# Side-chain replacements in a minibinder against Clostridium sigma-70

The target was RNA polymerase subunit sigma-70 from Clostridium, possibly a single domain of it: MGEIKNKFELYRERKCKIANKKIEIESLILSGIKQNDSRIESLRLEIIELENENKRIDNILTLLPEKEYKVVKLVLIDGKDKKKVAGEIDRTERQINRILNNAAKKIIL

The starting design was a 92-residue minibinder: MSKKERKRQIKRMAKKLKEGLELMRKIAGNDDNEELKDIAKGVMGDDSLDEDTLDDQYKKLIKVYRFIRKRNRVLFKKIEKKRKKKKKKKKS

A model of the two together, with the target as the first chain:
Amino acid sequence: MGEIKNKFELYRERKCKIANKKIEIESLILSGIKQNDSRIESLRLEIIELENENKRIDNILTLLPEKEYKVVKLVLIDGKDKKKVAGEIDRTERQINRILNNAAKKIIL
Amino acid sequence: MSKKERKRQIKRMAKKLKEGLELMRKIAGNDDNEELKDIAKGVMGDDSLDEDTLDDQYKKLIKVYRFIRKRNRVLFKKIEKKRKKKKKKKKS
């Protein structure tokens, strides 16, 4: 469970970095910088690299059963508290932990 | 850049700022959520942009972007420091 939490911490961080770089590109364009400027191209390449690092997790997420995906998204991607998620989807914390453990076996392999 | 193209760029930047703010709320913790919500509301209105107010909207978006960049820099420094600490602990 600790290893999967680390993987999703990095996944969330990379998504945030991607978002920041996309905003920076838009800011540069609005300031009058041309689309082919080396700063913008460098940012685009950094985004692609970060997206590629997230690609394995993205692919696994598309293969999860709906029940597992919903819990993984709420807890590991959105970072919501397990107790709150349990109430939101009408399950116990023990059921949430079981679902996460099942999904973790698929993600780690 | 034409006024139509500038309007489209401002809308695109506003959308990306909204997405970035949402991601930052999920990572950053509770102290920043209310302030970030207020900022998002001021920037992310669903109303069409008036071409006569584009410069005002641009200045508002840049102000929000600078704020986000500053907060993200602090957040990412914290995260990297924590990760280096974990690496040292695991190796020793």

The site on the target was mostly helical. It ran from around Asn6 to Leu30, mixing charged residues with hydrophobic ones such as Ile23, Ile29 and Leu30, and also took in Asp78. The binder met it mainly with its first and third helices.

All structures and binding effects here were computed rather than measured, and may be mistaken. Each trial made replacements in the binder, starting from the running best and being compared with it.

## Trial 1: Glu9, Glu16 and Phe17

Three replacements in the first helix put glutamate in place of Gln9, glutamate in place of Lys16 and phenylalanine in place of Leu17. Gln9 had touched target Ile29 and Leu30, Lys16 target Lys22 and Glu26, and Leu17 target Ile23.

Together they greatly reduced predicted binding, and no reliable bound arrangement emerged. The new acids may have been repelled by target Glu26, but this trial could not separate the three effects.

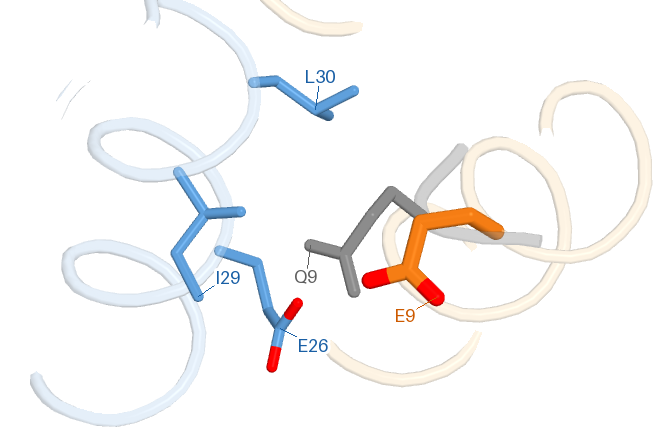
Glutamate in place of Gln9, overlaid on the earlier design's pose near target Glu26, Ile29 and Leu30, with the old side chain gray, the new one orange and target residues blue. Throughout, dashed lines are the polar contacts of just the one model drawn; the text follows the consensus of the predictions, so the two can differ.

## Trial 2: Threonine in place of Met13

Met13, in the first helix, lay against target Glu26, Ser27 and Leu30. Threonine there made the binder far less potent in the prediction, with no dependable placement on the target. Short, polar and branched near the backbone, threonine probably supplied too little hydrophobic surface and suited the helix poorly.

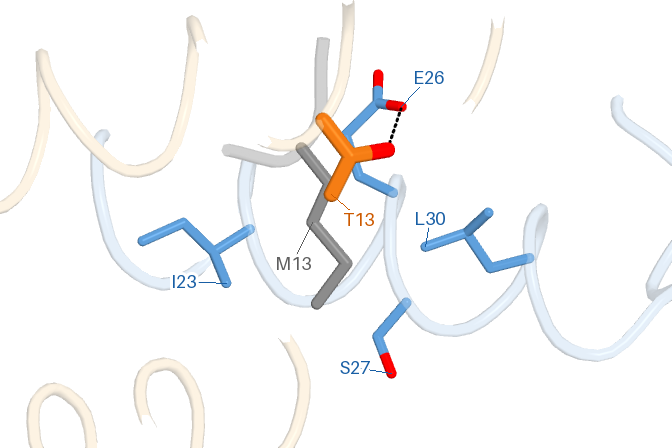
Threonine in place of Met13, with target Ile23, Glu26, Ser27 and Leu30.

## Trial 3: Methionine in place of Glu80

Glu80, in the third helix, had no lasting contact with the target. With methionine there, predicted affinity fell sharply and the complex became uncertain. The contacts did not explain this loss.

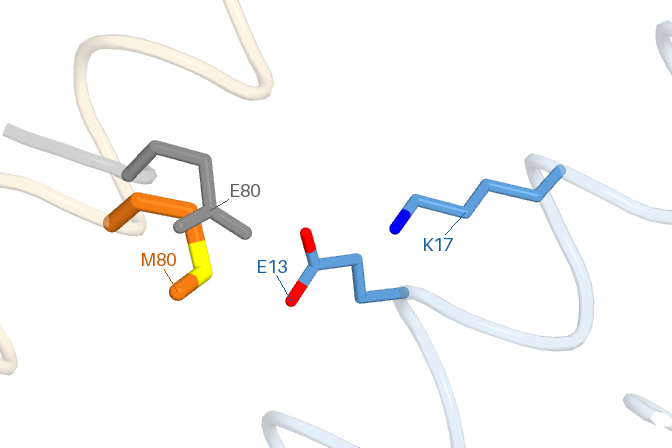
Methionine in place of Glu80, with target Glu13 and Lys17.

## Trial 4: Arginine in place of Lys16

Lys16 rested against target Lys22 and Glu26. Arginine left the design a stronger predicted binder, and this variant became the running best.

Arg16 lay against target Lys22, despite their like charges, and no longer against Glu26. Arginine spreads its charge over a broad, flat group that may pack well here, but the contacts offered no clear reason for the gain.

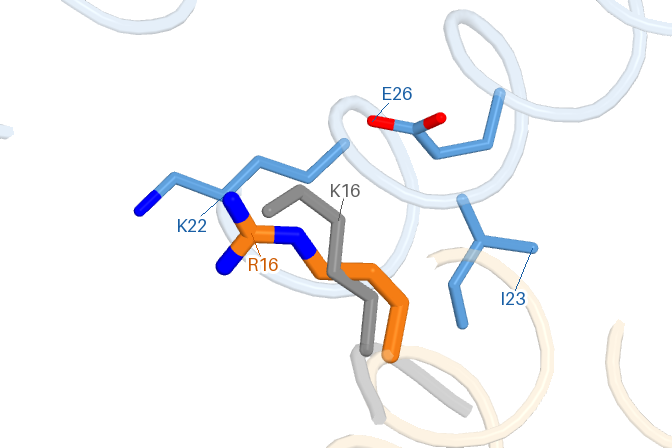
Arginine in place of Lys16, with target Lys22, Ile23 and Glu26.

## Trial 5: Tyrosine in place of Phe76

Phe76, in the third helix, covered target Glu13, Cys16 and Lys17. The tyrosine variant was predicted to bind much more loosely than the running best.

Tyr76 kept those contacts and hydrogen-bonded to the backbone of target Lys17, while binder Arg83 gained contact with target Leu10. However, binder Arg6 lost its hydrogen bond to the backbone of target Leu30. Binder Leu23 and Asn72 also lost their packing against target Cys16 and Asn20, respectively. Accommodating the hydroxyl may have shifted the whole binder.

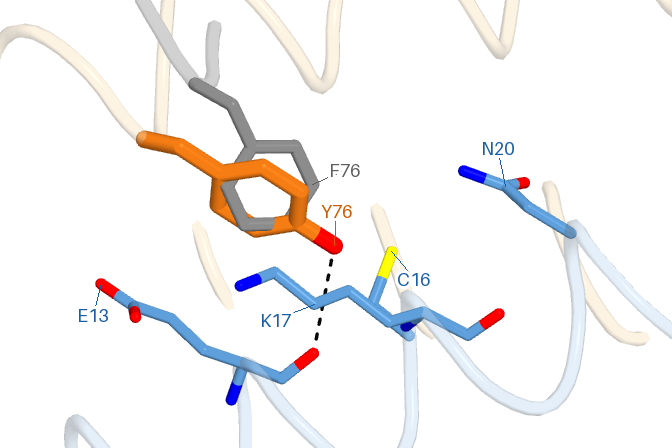
Tyrosine in place of Phe76, with target Glu13, Cys16, Lys17 and Asn20.

## Trial 6: Met9, Leu65 and Gly86

This trial put methionine in place of Gln9 and, in the third helix, leucine in place of Tyr65 and glycine in place of Lys86. Gln9 had touched target Ile29 and Leu30, Tyr65 had spanned target Ile23, Glu24 and Ser27, and Lys86 had grazed target Asn6.

The combination reduced predicted binding. Met9 kept both neighbours, Leu65 reached only target Ile23, and Gly86 made no lasting contact. Binder Arg16 gained a salt bridge to target Glu26 and binder Met24 met target Cys16, while binder Asn72 lost its packing on target Asn20. Losing the broad tyrosine ring was a plausible cause, though no replacement was isolated.

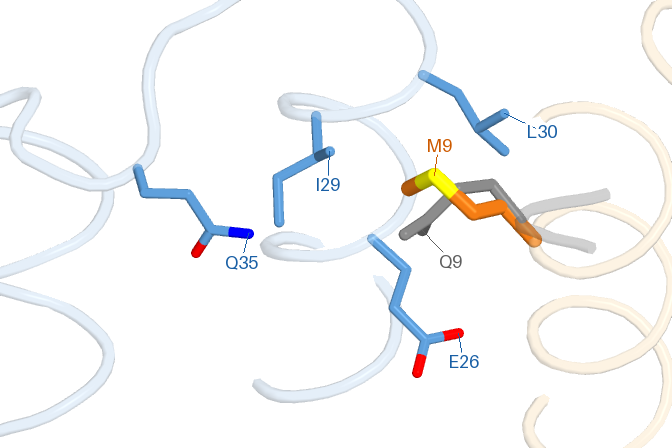
Methionine in place of Gln9, with target Glu26, Ile29, Leu30 and Gln35.

## Trial 7: Glutamate in place of Arg12

Binder Arg12, in the first helix, lay against target Glu26 and formed a salt bridge with it. Glutamate made the binder far less potent in the model, which found no convincing complex. Reversing the charge probably turned attraction into repulsion.

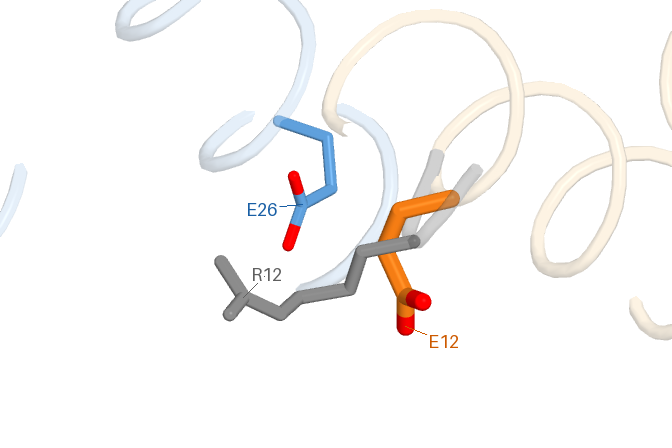
Glutamate in place of binder Arg12, with target Glu26.

## Trial 8: Leucine in place of Met13

Met13 reached target Glu26, Ser27 and Leu30. With leucine there, predicted affinity stayed about the same, and methionine was retained.

Leu13 touched only target Leu30, and binder Met24 gained contact with target Cys16. Set beside the threonine result, this suggested that a sizeable, helix-friendly hydrophobic residue mattered more than reaching all three neighbours.

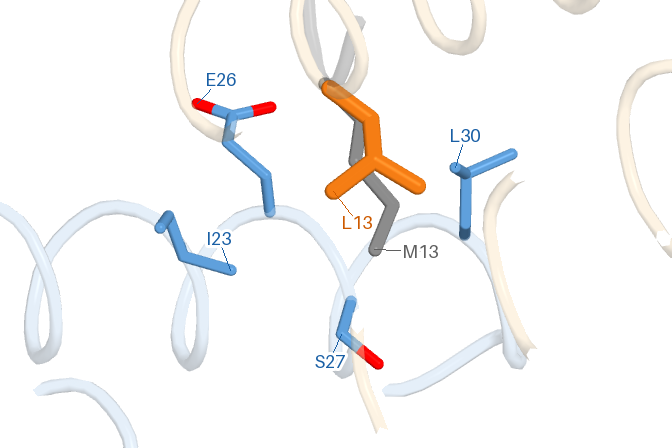
Leucine in place of Met13, with target Ile23, Glu26, Ser27 and Leu30.

## Trial 9: Phenylalanine in place of Leu17

Leu17 sat against target Ile23. Phenylalanine alone left a much weaker predicted binder, without a trustworthy bound position. The rigid ring was probably too bulky for the space. This replacement could by itself have accounted for the loss in trial 1.

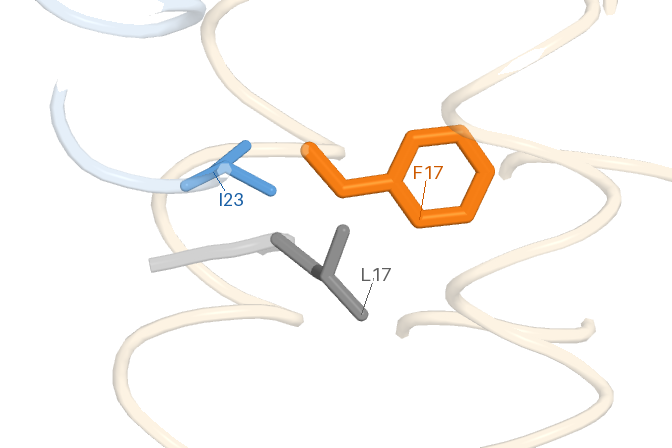
Phenylalanine in place of Leu17, with target Ile23.

## Trial 10: Gln16, Asp20 and Thr72

The replacements were glutamine in place of Arg16, aspartate in place of Gly20 and threonine in place of Asn72. Arg16 had lain against target Lys22, and Gly20, also in the first helix, had brushed target Ala19 and Ile23. Asn72, in the third helix, had hydrogen-bonded to target Asn20.

The variant was expected to bind far more loosely, and its placement was unreliable. Aspartate may have forced a charge into a tight hydrophobic gap, but either other replacement could have contributed.

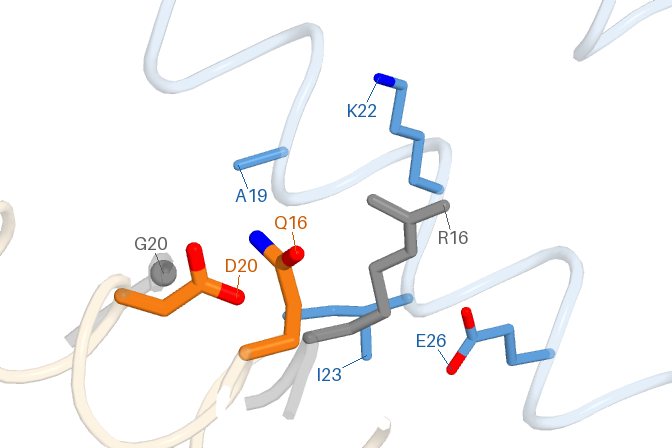
Glutamine in place of Arg16 and aspartate in place of Gly20, with target Ala19, Lys22, Ile23 and Glu26.

## Trial 11: Tyrosine in place of Arg12

Binder Arg12 was salt-bridged to target Glu26. Tyrosine greatly reduced predicted binding and left the complex ill-defined. Since a neutral residue and an acid both fared badly, losing the positive charge seemed sufficient to do the damage.

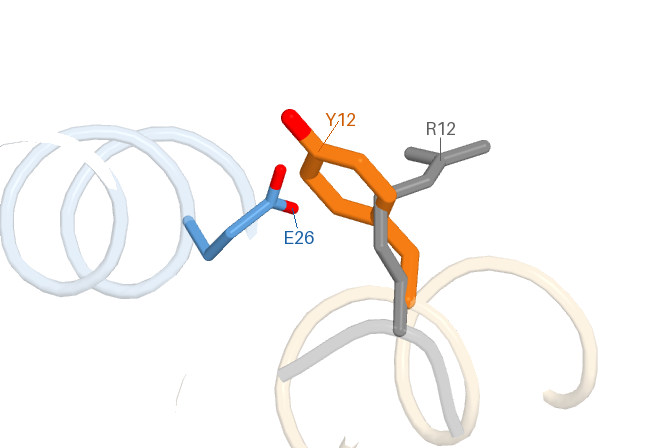
Tyrosine in place of binder Arg12, overlaid on the earlier design's pose near target Glu26.

## Trial 12: Tryptophan in place of Lys26

Lys26, in the first helix, formed a salt bridge with target Asp78. Tryptophan made the binder much less potent in the prediction.

Trp26 touched target Arg12, Lys15, Ile77 and Asp78, hydrogen-bonding to the backbone of the last two. Yet the salt bridge was gone, binder Ile10 lost contact with target Leu30, and binder Ile27 with target Arg12. The ring's extra contacts apparently could not repay the lost charge pair and disturbed packing.

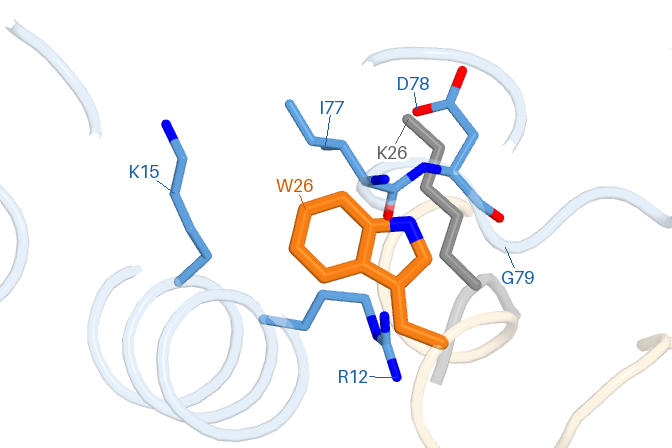
Tryptophan in place of Lys26, with target Arg12, Lys15, Ile77, Asp78 and Gly79.

## Trial 13: Glutamate in place of Leu17

Leu17 made a hydrophobic contact with target Ile23. With glutamate there, predicted affinity dropped steeply and no credible complex formed. Burying a charge against isoleucine was probably costly. Together with the phenylalanine result, this suggested that both size and polarity mattered here.

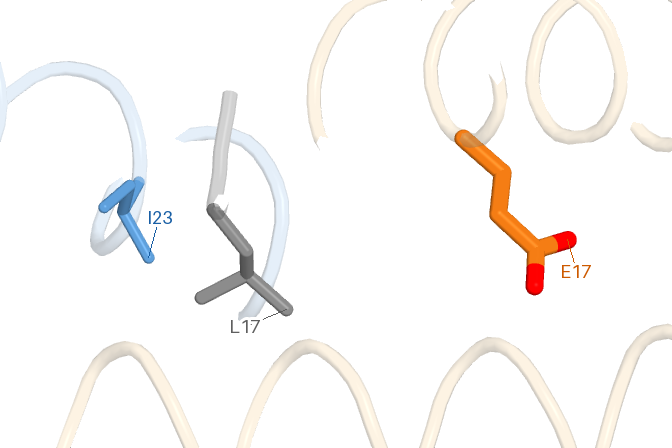
Glutamate in place of Leu17, overlaid on the earlier design's pose near target Ile23.

## Trial 14: Histidine in place of Gln9

Gln9 lay against target Ile29 and Leu30. Histidine left the design a stronger predicted binder and was carried forward with Arg16.

His9 kept both contacts and added a hydrogen bond to target Glu26, although binder Asn72 lost its packing on target Asn20. The ring probably suited this boundary because it could cover hydrophobic side chains while donating a hydrogen bond to the acid.

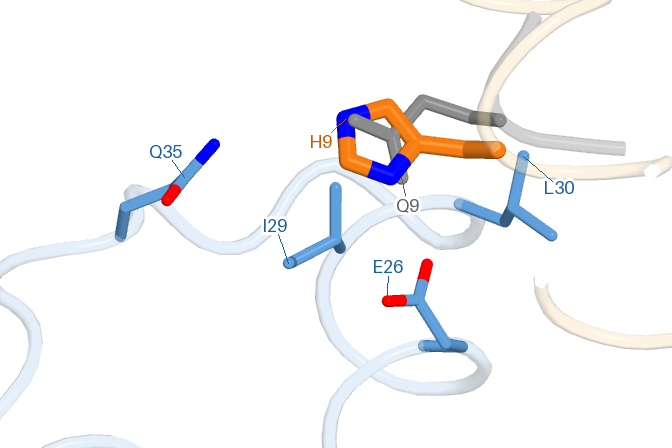
Histidine in place of Gln9, with target Glu26, Ile29, Leu30 and Gln35.

## Trial 15: Ala23, Leu27 and Phe58

The first helix received alanine in place of Leu23 and leucine in place of Ile27, and the third received phenylalanine in place of Tyr58. Leu23 had touched target Lys15 and Cys16, Ile27 target Arg12 and Cys16, and Tyr58 target Leu30.

The variant was predicted to bind more tightly and became the running best. Ala23 touched only target Cys16, Leu27 added target Glu13 to its contacts, and Phe58 stayed on target Leu30. Binder Arg6 also settled against target Leu30, and the backbone of binder Lys26 hydrogen-bonded to target Arg12. Binder Tyr65 gained a hydrogen bond to target Glu24 but lost touch with Ser27. The smaller alanine may have let the helix sit closer, though the credit belonged to the set.

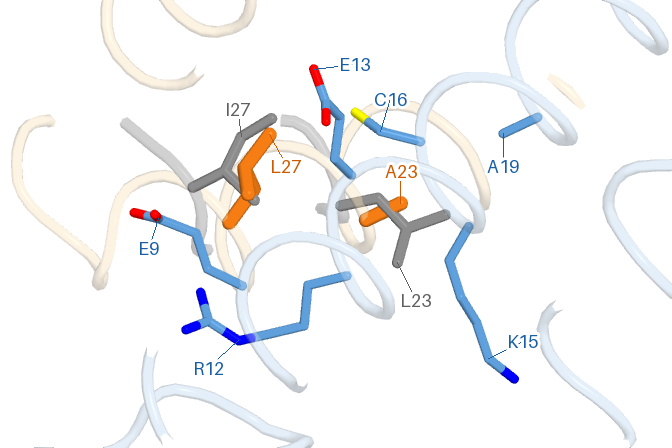
Leucine in place of Ile27 and alanine in place of Leu23, with target Glu9, Arg12, Glu13, Lys15, Cys16 and Ala19.

## Trial 16: Valine in place of Lys86

Lys86 only skimmed target Gly2, Glu3 and Asn6. Valine did essentially nothing to predicted binding, and lysine was retained. Val86 made no lasting contact, suggesting that this edge position contributed little.

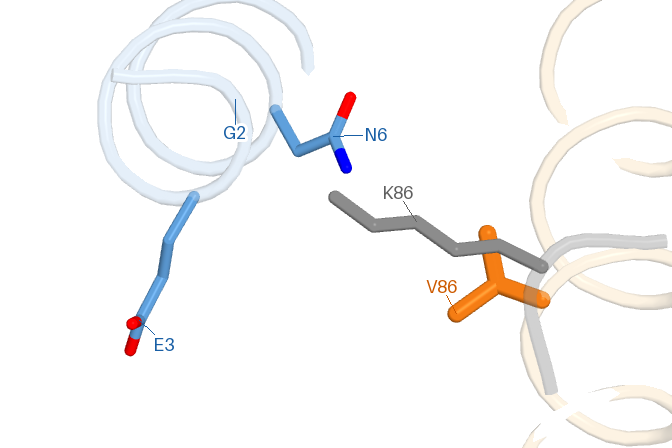
Valine in place of Lys86, with target Gly2, Glu3 and Asn6.

## The overall best design

The best design came from trial 15 and carried His9, Arg16, Ala23, Leu27 and Phe58. It was predicted to bind far better than the starting design, through a confidently modelled interface.

Its sequence was: MSKKERKRHIKRMAKRLKEGLEAMRKLAGNDDNEELKDIAKGVMGDDSLDEDTLDDQFKKLIKVYRFIRKRNRVLFKKIEKKRKKKKKKKKS

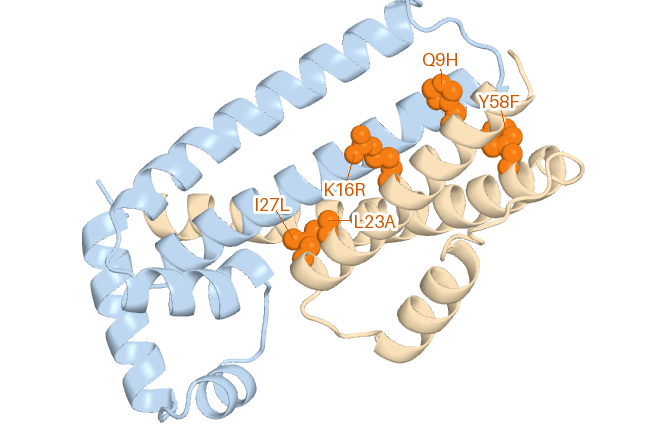
The whole final complex, with the target pale blue, the binder pale orange and side chains that differ from the start as orange spheres.

## What this target wants from a binder

The predictions favored hydrophobic cover for target Ile23 and Leu30: leucine at binder position 17 and methionine or leucine at 13, with Ile10, Phe58 and Tyr65 packed nearby. Around target Cys16 they favored binder Phe76 and the Ala23 and Leu27 pair, which was tested only together with Phe58.

Among polar contacts, they favored positive charges at binder positions 12 and 26, facing target Glu26 and Asp78, and histidine at 9 as a further partner for Glu26. Arginine was preferred to lysine at binder position 16.

They disfavored removing either salt bridge, a ring or an acid at binder position 17, threonine at 13, tyrosine at 76 and, for reasons unclear, methionine at 80. New local contacts did not improve predicted binding when they came with substantial losses elsewhere in the interface.